The target is the UPF0342 protein BR63_02195, from Clostridia.

Target sequence: MVYDKAHELAKALRFSPEYRQFKEAKEKISRNPESQKILEDFHKKQLEIQTMQMLGKEIPPEKMREYEKMSEILNYHPSVREFLQAEYKIAQMFADIQKILAEALDLELPKNE

Starting binder: MKFEYLLDQVSEWADILKEAKDAADDENKKKFLELLEDFYRKVYRIILKEYKKIEENGEDDEEAEEYAEDIVDIARIMTQATLQLLIKNQ

The predicted pose of the binder on its target:
Amino acid sequence: MVYDKAHELAKALRFSPEYRQFKEAKEKISRNPESQKILEDFHKKQLEIQTMQMLGKEIPPEKMREYEKMSEILNYHPSVREFLQAEYKIAQMFADIQKILAEALDLELPKNE
Amino acid sequence: MKFEYLLDQVSEWADILKEAKDAADDENKKKFLELLEDFYRKVYRIILKEYKKIEENGEDDEEAEEYAEDIVDIARIMTQATLQLLIKNQ
Repeated sequence: MVYDKAHELAKALRFSPEYRQFKEAKEKISRNPESQKILEDFHKKQLEIQTMQMLGKEIPPEKMREYEKMSEILNYHPSVREFLQAEYKIAQMFADIQKILAEALDLELPKNE
Repeated sequence: MKFEYLLDQVSEWADILKEAKDAADDENKKKFLELLEDFYRKVYRIILKEYKKIEENGEDDEEAEEYAEDIVDIARIMTQATLQLLIKNQ
């Protein structure tokens, strides 16, 4: 029974507009090496900043300046921006699902403080 | 080539997670980052194995490339989701 529901969830995710948008955006950038390089650089900086935020650490001003410069570059690469937006929506949906499960099982999410 | 990009990305992510782990003060967050680093190093080995198969055959294998990309995409998305939760749960 539980696994039947898990398969139903997986099917709903696969046919979701969010997943479709992600796959379509991925296909647009997959054949463009410049877009892939920009995406790789952005993902790297994003991970660095997110881990610092999760640890409650101060982000060095130089690193924030680099991130802001990368964000300005996205204005000239709308297909990469579209992919990042779609990726964020998918990640948000997975986070919401994870929270629903934790609340249903009375599990507390780790606190940063 | 796509495999080389994927391997570089995964390796860079593992290195970033190691640096974050070494800087962590909270033991639970440190352990989480350690497990996540180990996970990305396993992903690296999986993708490298697929890459070596392609080199032995001397052919592009679109299915193998898509498989490797999907693994990296899923790993990245799940990492983003978990970090979003930990950041917001402050």

Every structure and outcome here is a computed prediction, and none is a laboratory measurement.

We begin with A23W+A81H+L85V+L86V, using the starting binder as the template. On the target, K57 hydrogen-bonds to our A23 backbone; A91, F94 and A95 surround our A81; A95 and Q98 meet our L85; and M54 and P110 meet our L86. The mutant scores below the template. W23 touches K57 without the hydrogen bond, V86 keeps only M54, and H81 and V85 now contact the target's tail around N112. Losing their hold on the target helix probably hurts.

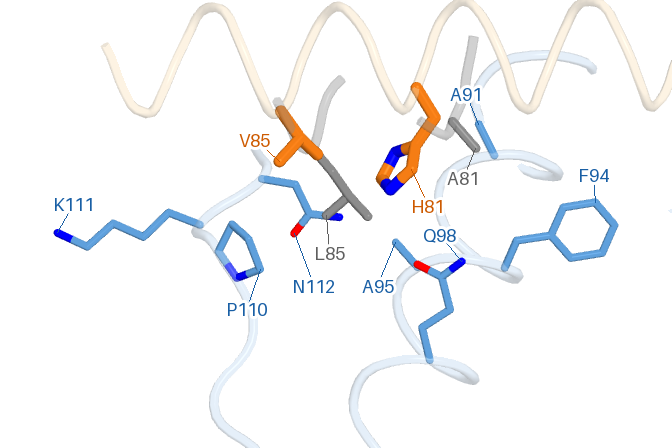
A81H and L85V near target A91, F94, A95, P110 and N112, with old side chains gray, new ones orange and target residues blue. Throughout, dashed lines are the polar contacts of just the one model drawn; the text goes by what most predictions agree on, which may be fewer bonds.

Next comes I16D+F32Y+R76V+Q90E. In the template, I16 lies against target K44, L47 and E48, F32 touches M54, R76 bonds with H43 and E87, and Q90 reaches Q53 and N112. This one underperforms badly in silico. D16 pairs with K44 but sits near the like-charged E48, V76 loses the E87 salt bridge, and Y32 and E90 largely disengage. Any of these could contribute.

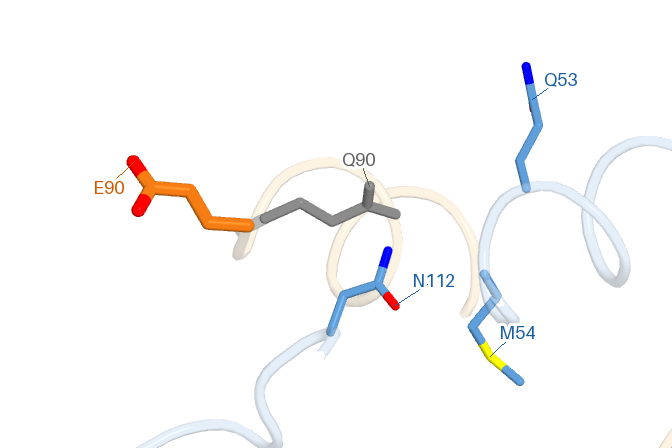
Q90E beside target Q53, M54 and N112.

What about L85R alone, replacing the leucine against target A95 and Q98? It scores about level, so we keep leucine. Arginine retains both partners and adds target K99, suggesting that its long hydrocarbon stem can stand in for leucine.

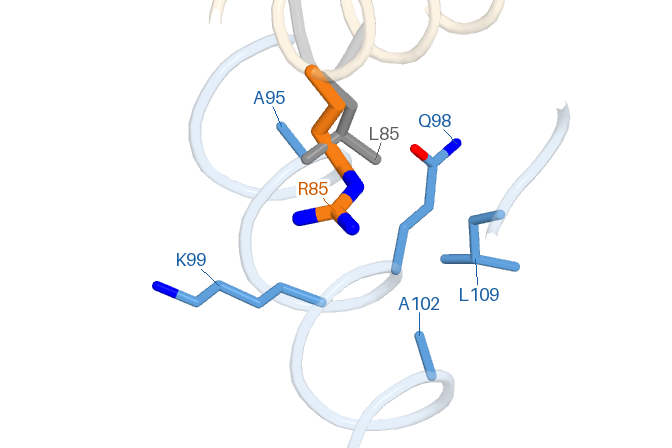
L85R with target A95, Q98 and K99.

A20I enlarges an alanine resting on target T51. The result falls below the template. Isoleucine still touches T51, but binder W13 loses target H43, so the extra bulk may nudge our first helix out of place.

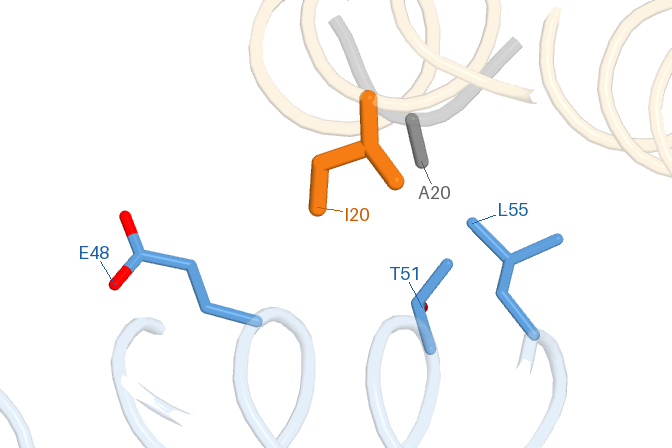
A20I among target E48, T51 and L55.

Now take K29Y+M78W+L85I+Q90K. Binder K29 and Q90 hydrogen-bond to the target backbone at M54 and Q53, while M78 touches target F94, and L85 touches A95 and Q98. The mutant scores far below the template. It cannot be placed reliably on the target, so contacts cannot tell us why.

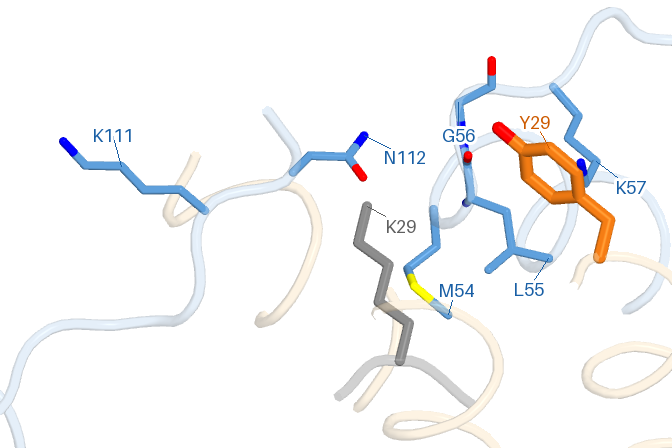
K29Y, laid onto the template's pose, near target M54, L55 and N112.

In E34S+A81G+Q84I+L85F, the old E34 has no stable partner, A81 faces target A91, F94 and A95, Q84 touches Y88, and L85 touches A95 and Q98. This mutant outperforms the template in silico and replaces it. I84 spans target Y88, A91 and A95, and F85 extends to K99 and L109. G81 only grazes the surface, S34 stays free, and binder E12 gains a salt bridge to target K44. Broader hydrophobic coverage is a plausible reason, though this mutant cannot apportion the credit.

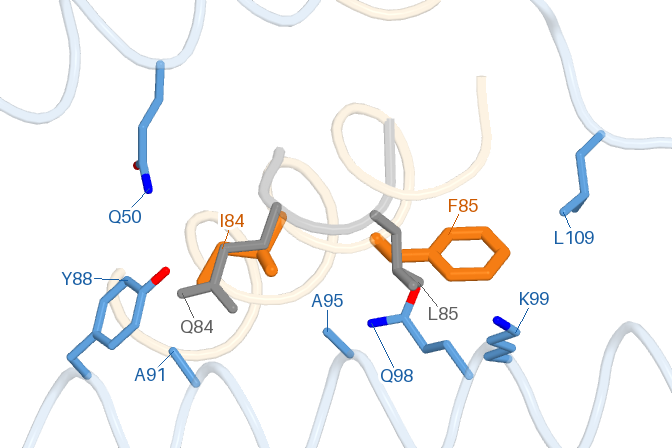
L85F and Q84I with target Y88, A91, A95, K99 and L109.

From there we try E12N+L33Q+L83F+F85V. E12 has its bridge to target K44, L33 touches M54 and L55, L83 touches Q50 and M54, and F85 covers the patch around A95. It lands far below the template. N12 loses the bridge, Q33 hardly reaches M54, and nearby contacts with target L55 and K57 disappear. Since F83 and V85 retain their partners, loosening around K44 and M54 seems the likelier cause.

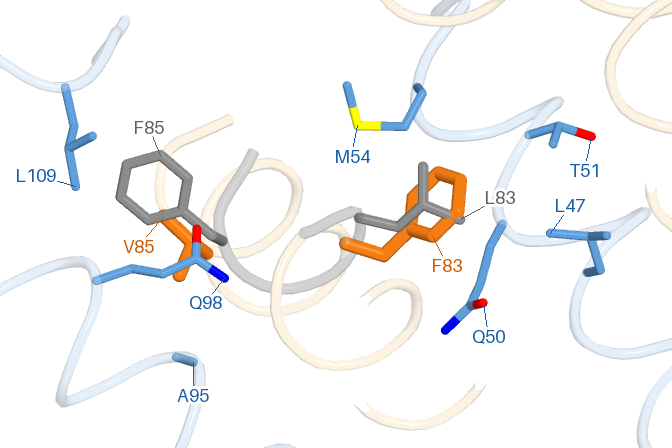
F85V and L83F with target L47, Q50, M54, A95 and L109.

Consider R76L+M78Y+Q80S+Q90Y. Here R76 bonds with target H43 and E87, M78 touches F94, Q80 hydrogen-bonds to Q46, and Q90 to M54 and N112. In silico, it underperforms by a wide margin. L76 merely rests against H43, S80 switches to target Q50, and both tyrosines make only glancing contact. Dismantling several polar interactions together probably explains the drop.

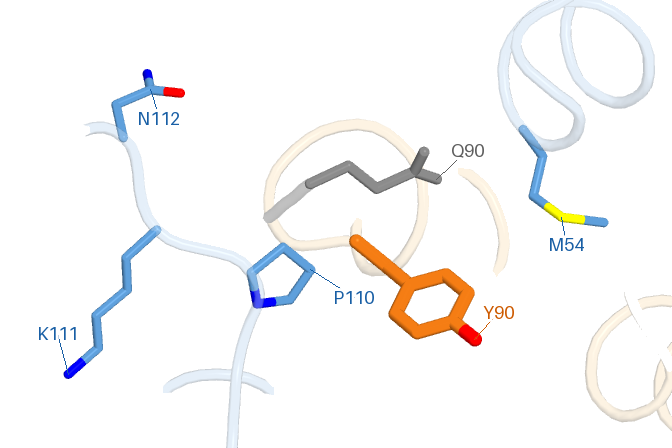
Q90Y near target M54, P110 and N112.

Y5D+A23E+R76H+Q80H changes the same R76 and Q80, along with Y5, which hydrogen-bonds to target E40, and A23, whose backbone holds target K57. The template scores above this mutant. E23 keeps the backbone bond and H80 finds target Q50 and Y88, but D5 detaches and H76 loses its bonds to H43 and E87. The new contacts apparently fail to compensate.

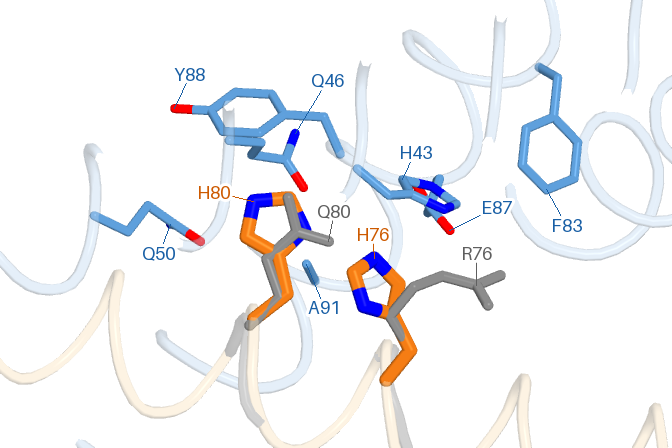
Q80H and R76H among target H43, Q46, Q50 and E87.

K2Y replaces a lysine that only brushes target Q36. It scores above the template, and we carry it forward. Y2 lies against target R31, which also gains a salt bridge from binder E65. Exchanging a positive charge for an aromatic ring likely makes this end of the binder a better neighbor for arginine.

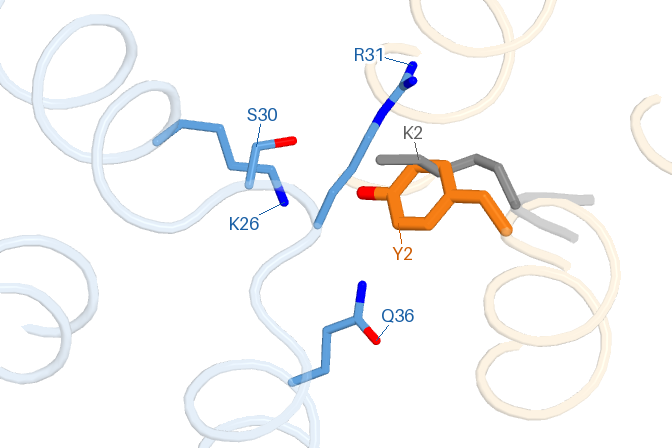
K2Y near target K26, S30, R31 and Q36.

With I84Q we restore the original glutamine where isoleucine touches target Y88, A91 and A95. The reversal underperforms in silico. Glutamine keeps Y88 and A91 but loses A95. This isolates one of our earlier substitutions: I84 helps, probably because a branched, nonpolar side chain suits a surface made of a ring and small methyl groups.

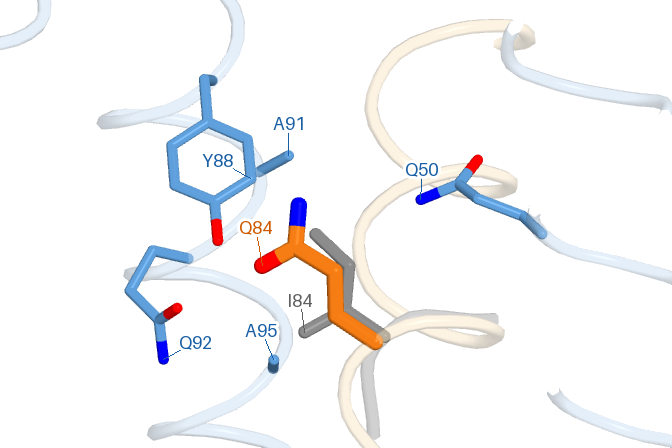
I84Q beside target Y88, A91 and A95.

Now to L17Q+F32L+R76K+Q80K. L17 touches target L47, F32 touches M54, R76 holds H43 and E87, and Q80 bonds to Q46. The mutant scores far below the template. K80 takes over the E87 bridge, but K76 and Q17 scarcely engage, and L32 moves to target P110. Positive charge alone may not replace arginine's reach and hydrogen bonding, although the lost hydrophobic contacts could matter as much.

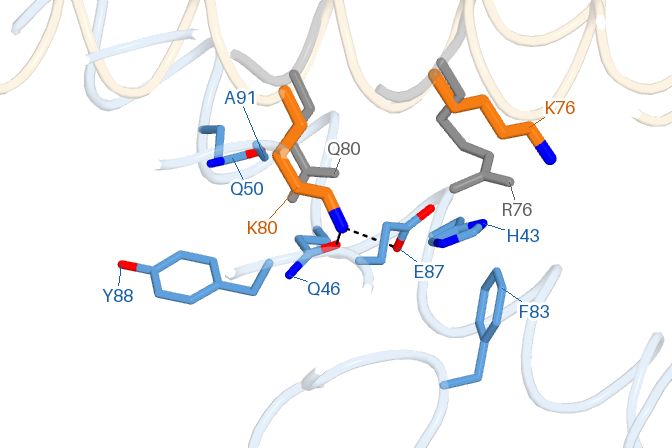
Q80K and R76K with target H43, Q46 and E87.

In I16L+A23E+E65Q+I87E, the old I16 meets target K44, L47 and E48, A23 holds K57, E65 pairs with R31, and I87 covers Q50, Q53 and M54. This combination underperforms heavily in silico. E23 gains a salt bridge to K57, yet L16 loses K44, both Q65 and binder Y2 let go of R31, and E87 only skims Q53. The lost R31 contacts and a charge beside nonpolar M54 are both plausible causes.

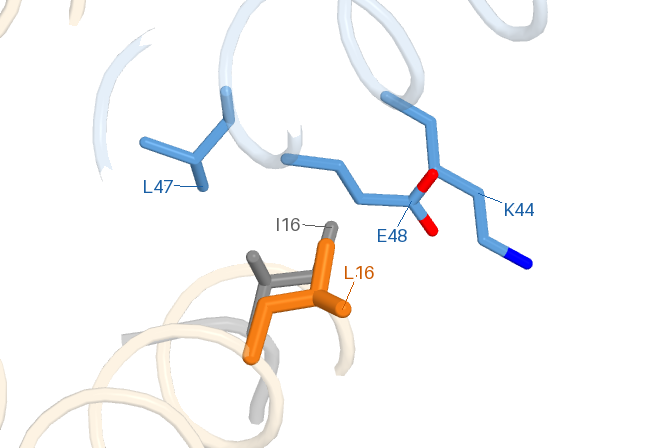
I16L against target K44, L47 and E48.

E12D shortens the acid that pairs with target K44 and sits near target E40. The outcome is essentially a tie, and E12 stays. Aspartate keeps both the salt bridge and the like-charged neighbor, so either length appears to serve.

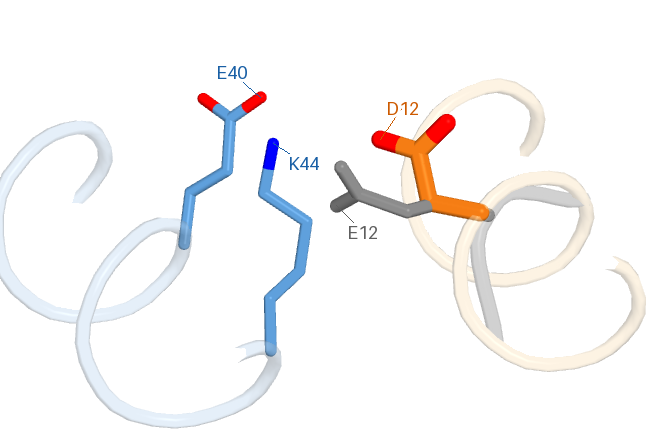
E12D with target E40 and K44.

Next is Y5D+D25S+E69K+L83I. Y5 now contacts target Q36, D25 brushes K57, E69 pairs with K26, and L83 touches Q50 and M54. It scores below the template. D5 and S25 have no lasting contacts, I83 loses M54, and K69 gives up the salt bridge. A lysine facing the target's K26 is probably unwelcome, though we have not tested it alone.

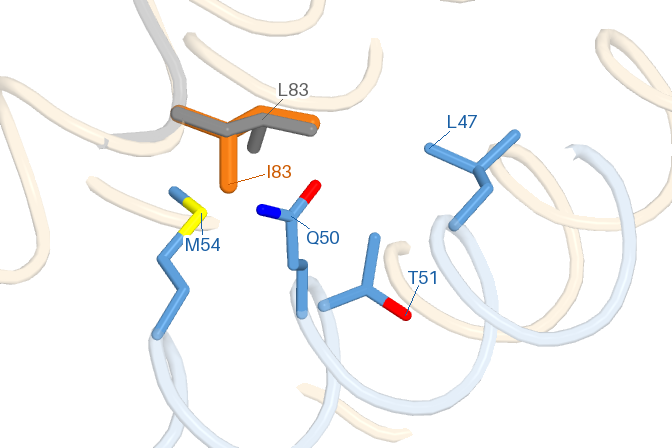
L83I near target L47, Q50, T51 and M54.

E62D alters a binder residue with no persistent target contact. The two score about the same, so the template stands. Aspartate is equally unengaged, which likely explains why little changes.

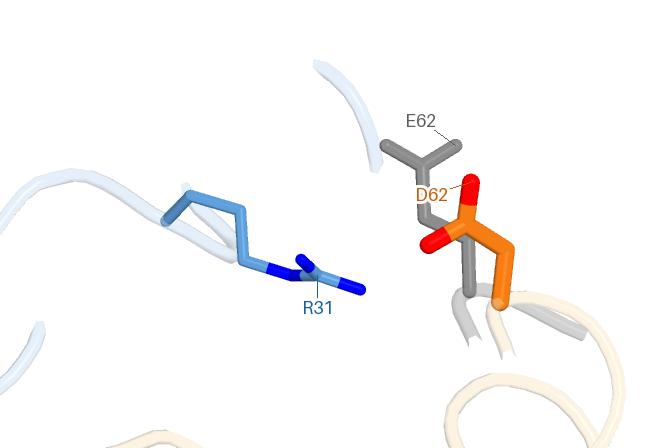
E62D shown with target R31.

L33I reshapes a leucine touching target M54 and L55. It scores on a par with the template and is not adopted. Isoleucine keeps M54 alone, suggesting that this position can spare the L55 contact.

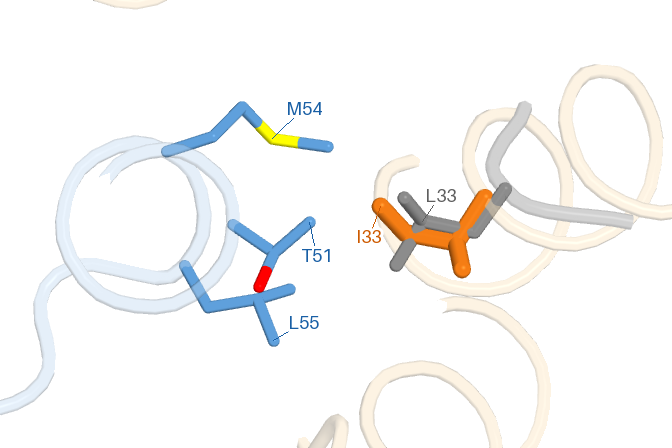
L33I beside target T51, M54 and L55.

The best design overall is therefore K2Y+E34S+A81G+Q84I+L85F, which scores above the starting binder and has a confidently predicted interface.

Its sequence: MYFEYLLDQVSEWADILKEAKDAADDENKKKFLSLLEDFYRKVYRIILKEYKKIEENGEDDEEAEEYAEDIVDIARIMTQGTLIFLIKNQ

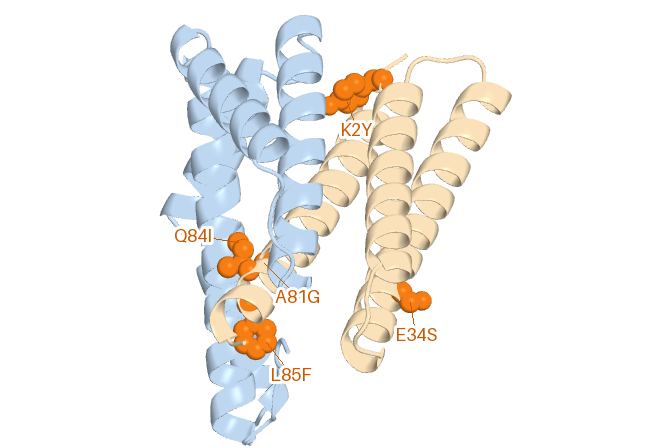
The final complex, with the target pale blue, the binder pale orange and side chains that differ from the start as orange spheres.

So what does this target want? The predictions favor an aromatic residue at binder position 2 against target R31, and a nonpolar one at 84 against target Y88, A91 and A95. Single substitutions support both. They also favor a design with F85 reaching toward target L109, though that residue arrived together with G81 and others. Hydrophobic side chains at binder 16 and 17 cover target L47, while those at 32, 33, 83 and 87 surround target M54.

Among the binder's polar residues, the favored pattern keeps R76 bonded to target H43 and E87, Q80 bonded to target Q46, and acids at 12, 65 and 69 facing target K44, R31 and K26. The predictions argue against enlarging binder A20 to isoleucine. More tentatively, because the evidence comes from combined substitutions, they argue against replacing R76, reversing the charge at 69, or putting polar side chains on the hydrophobic patches around target L47 and M54.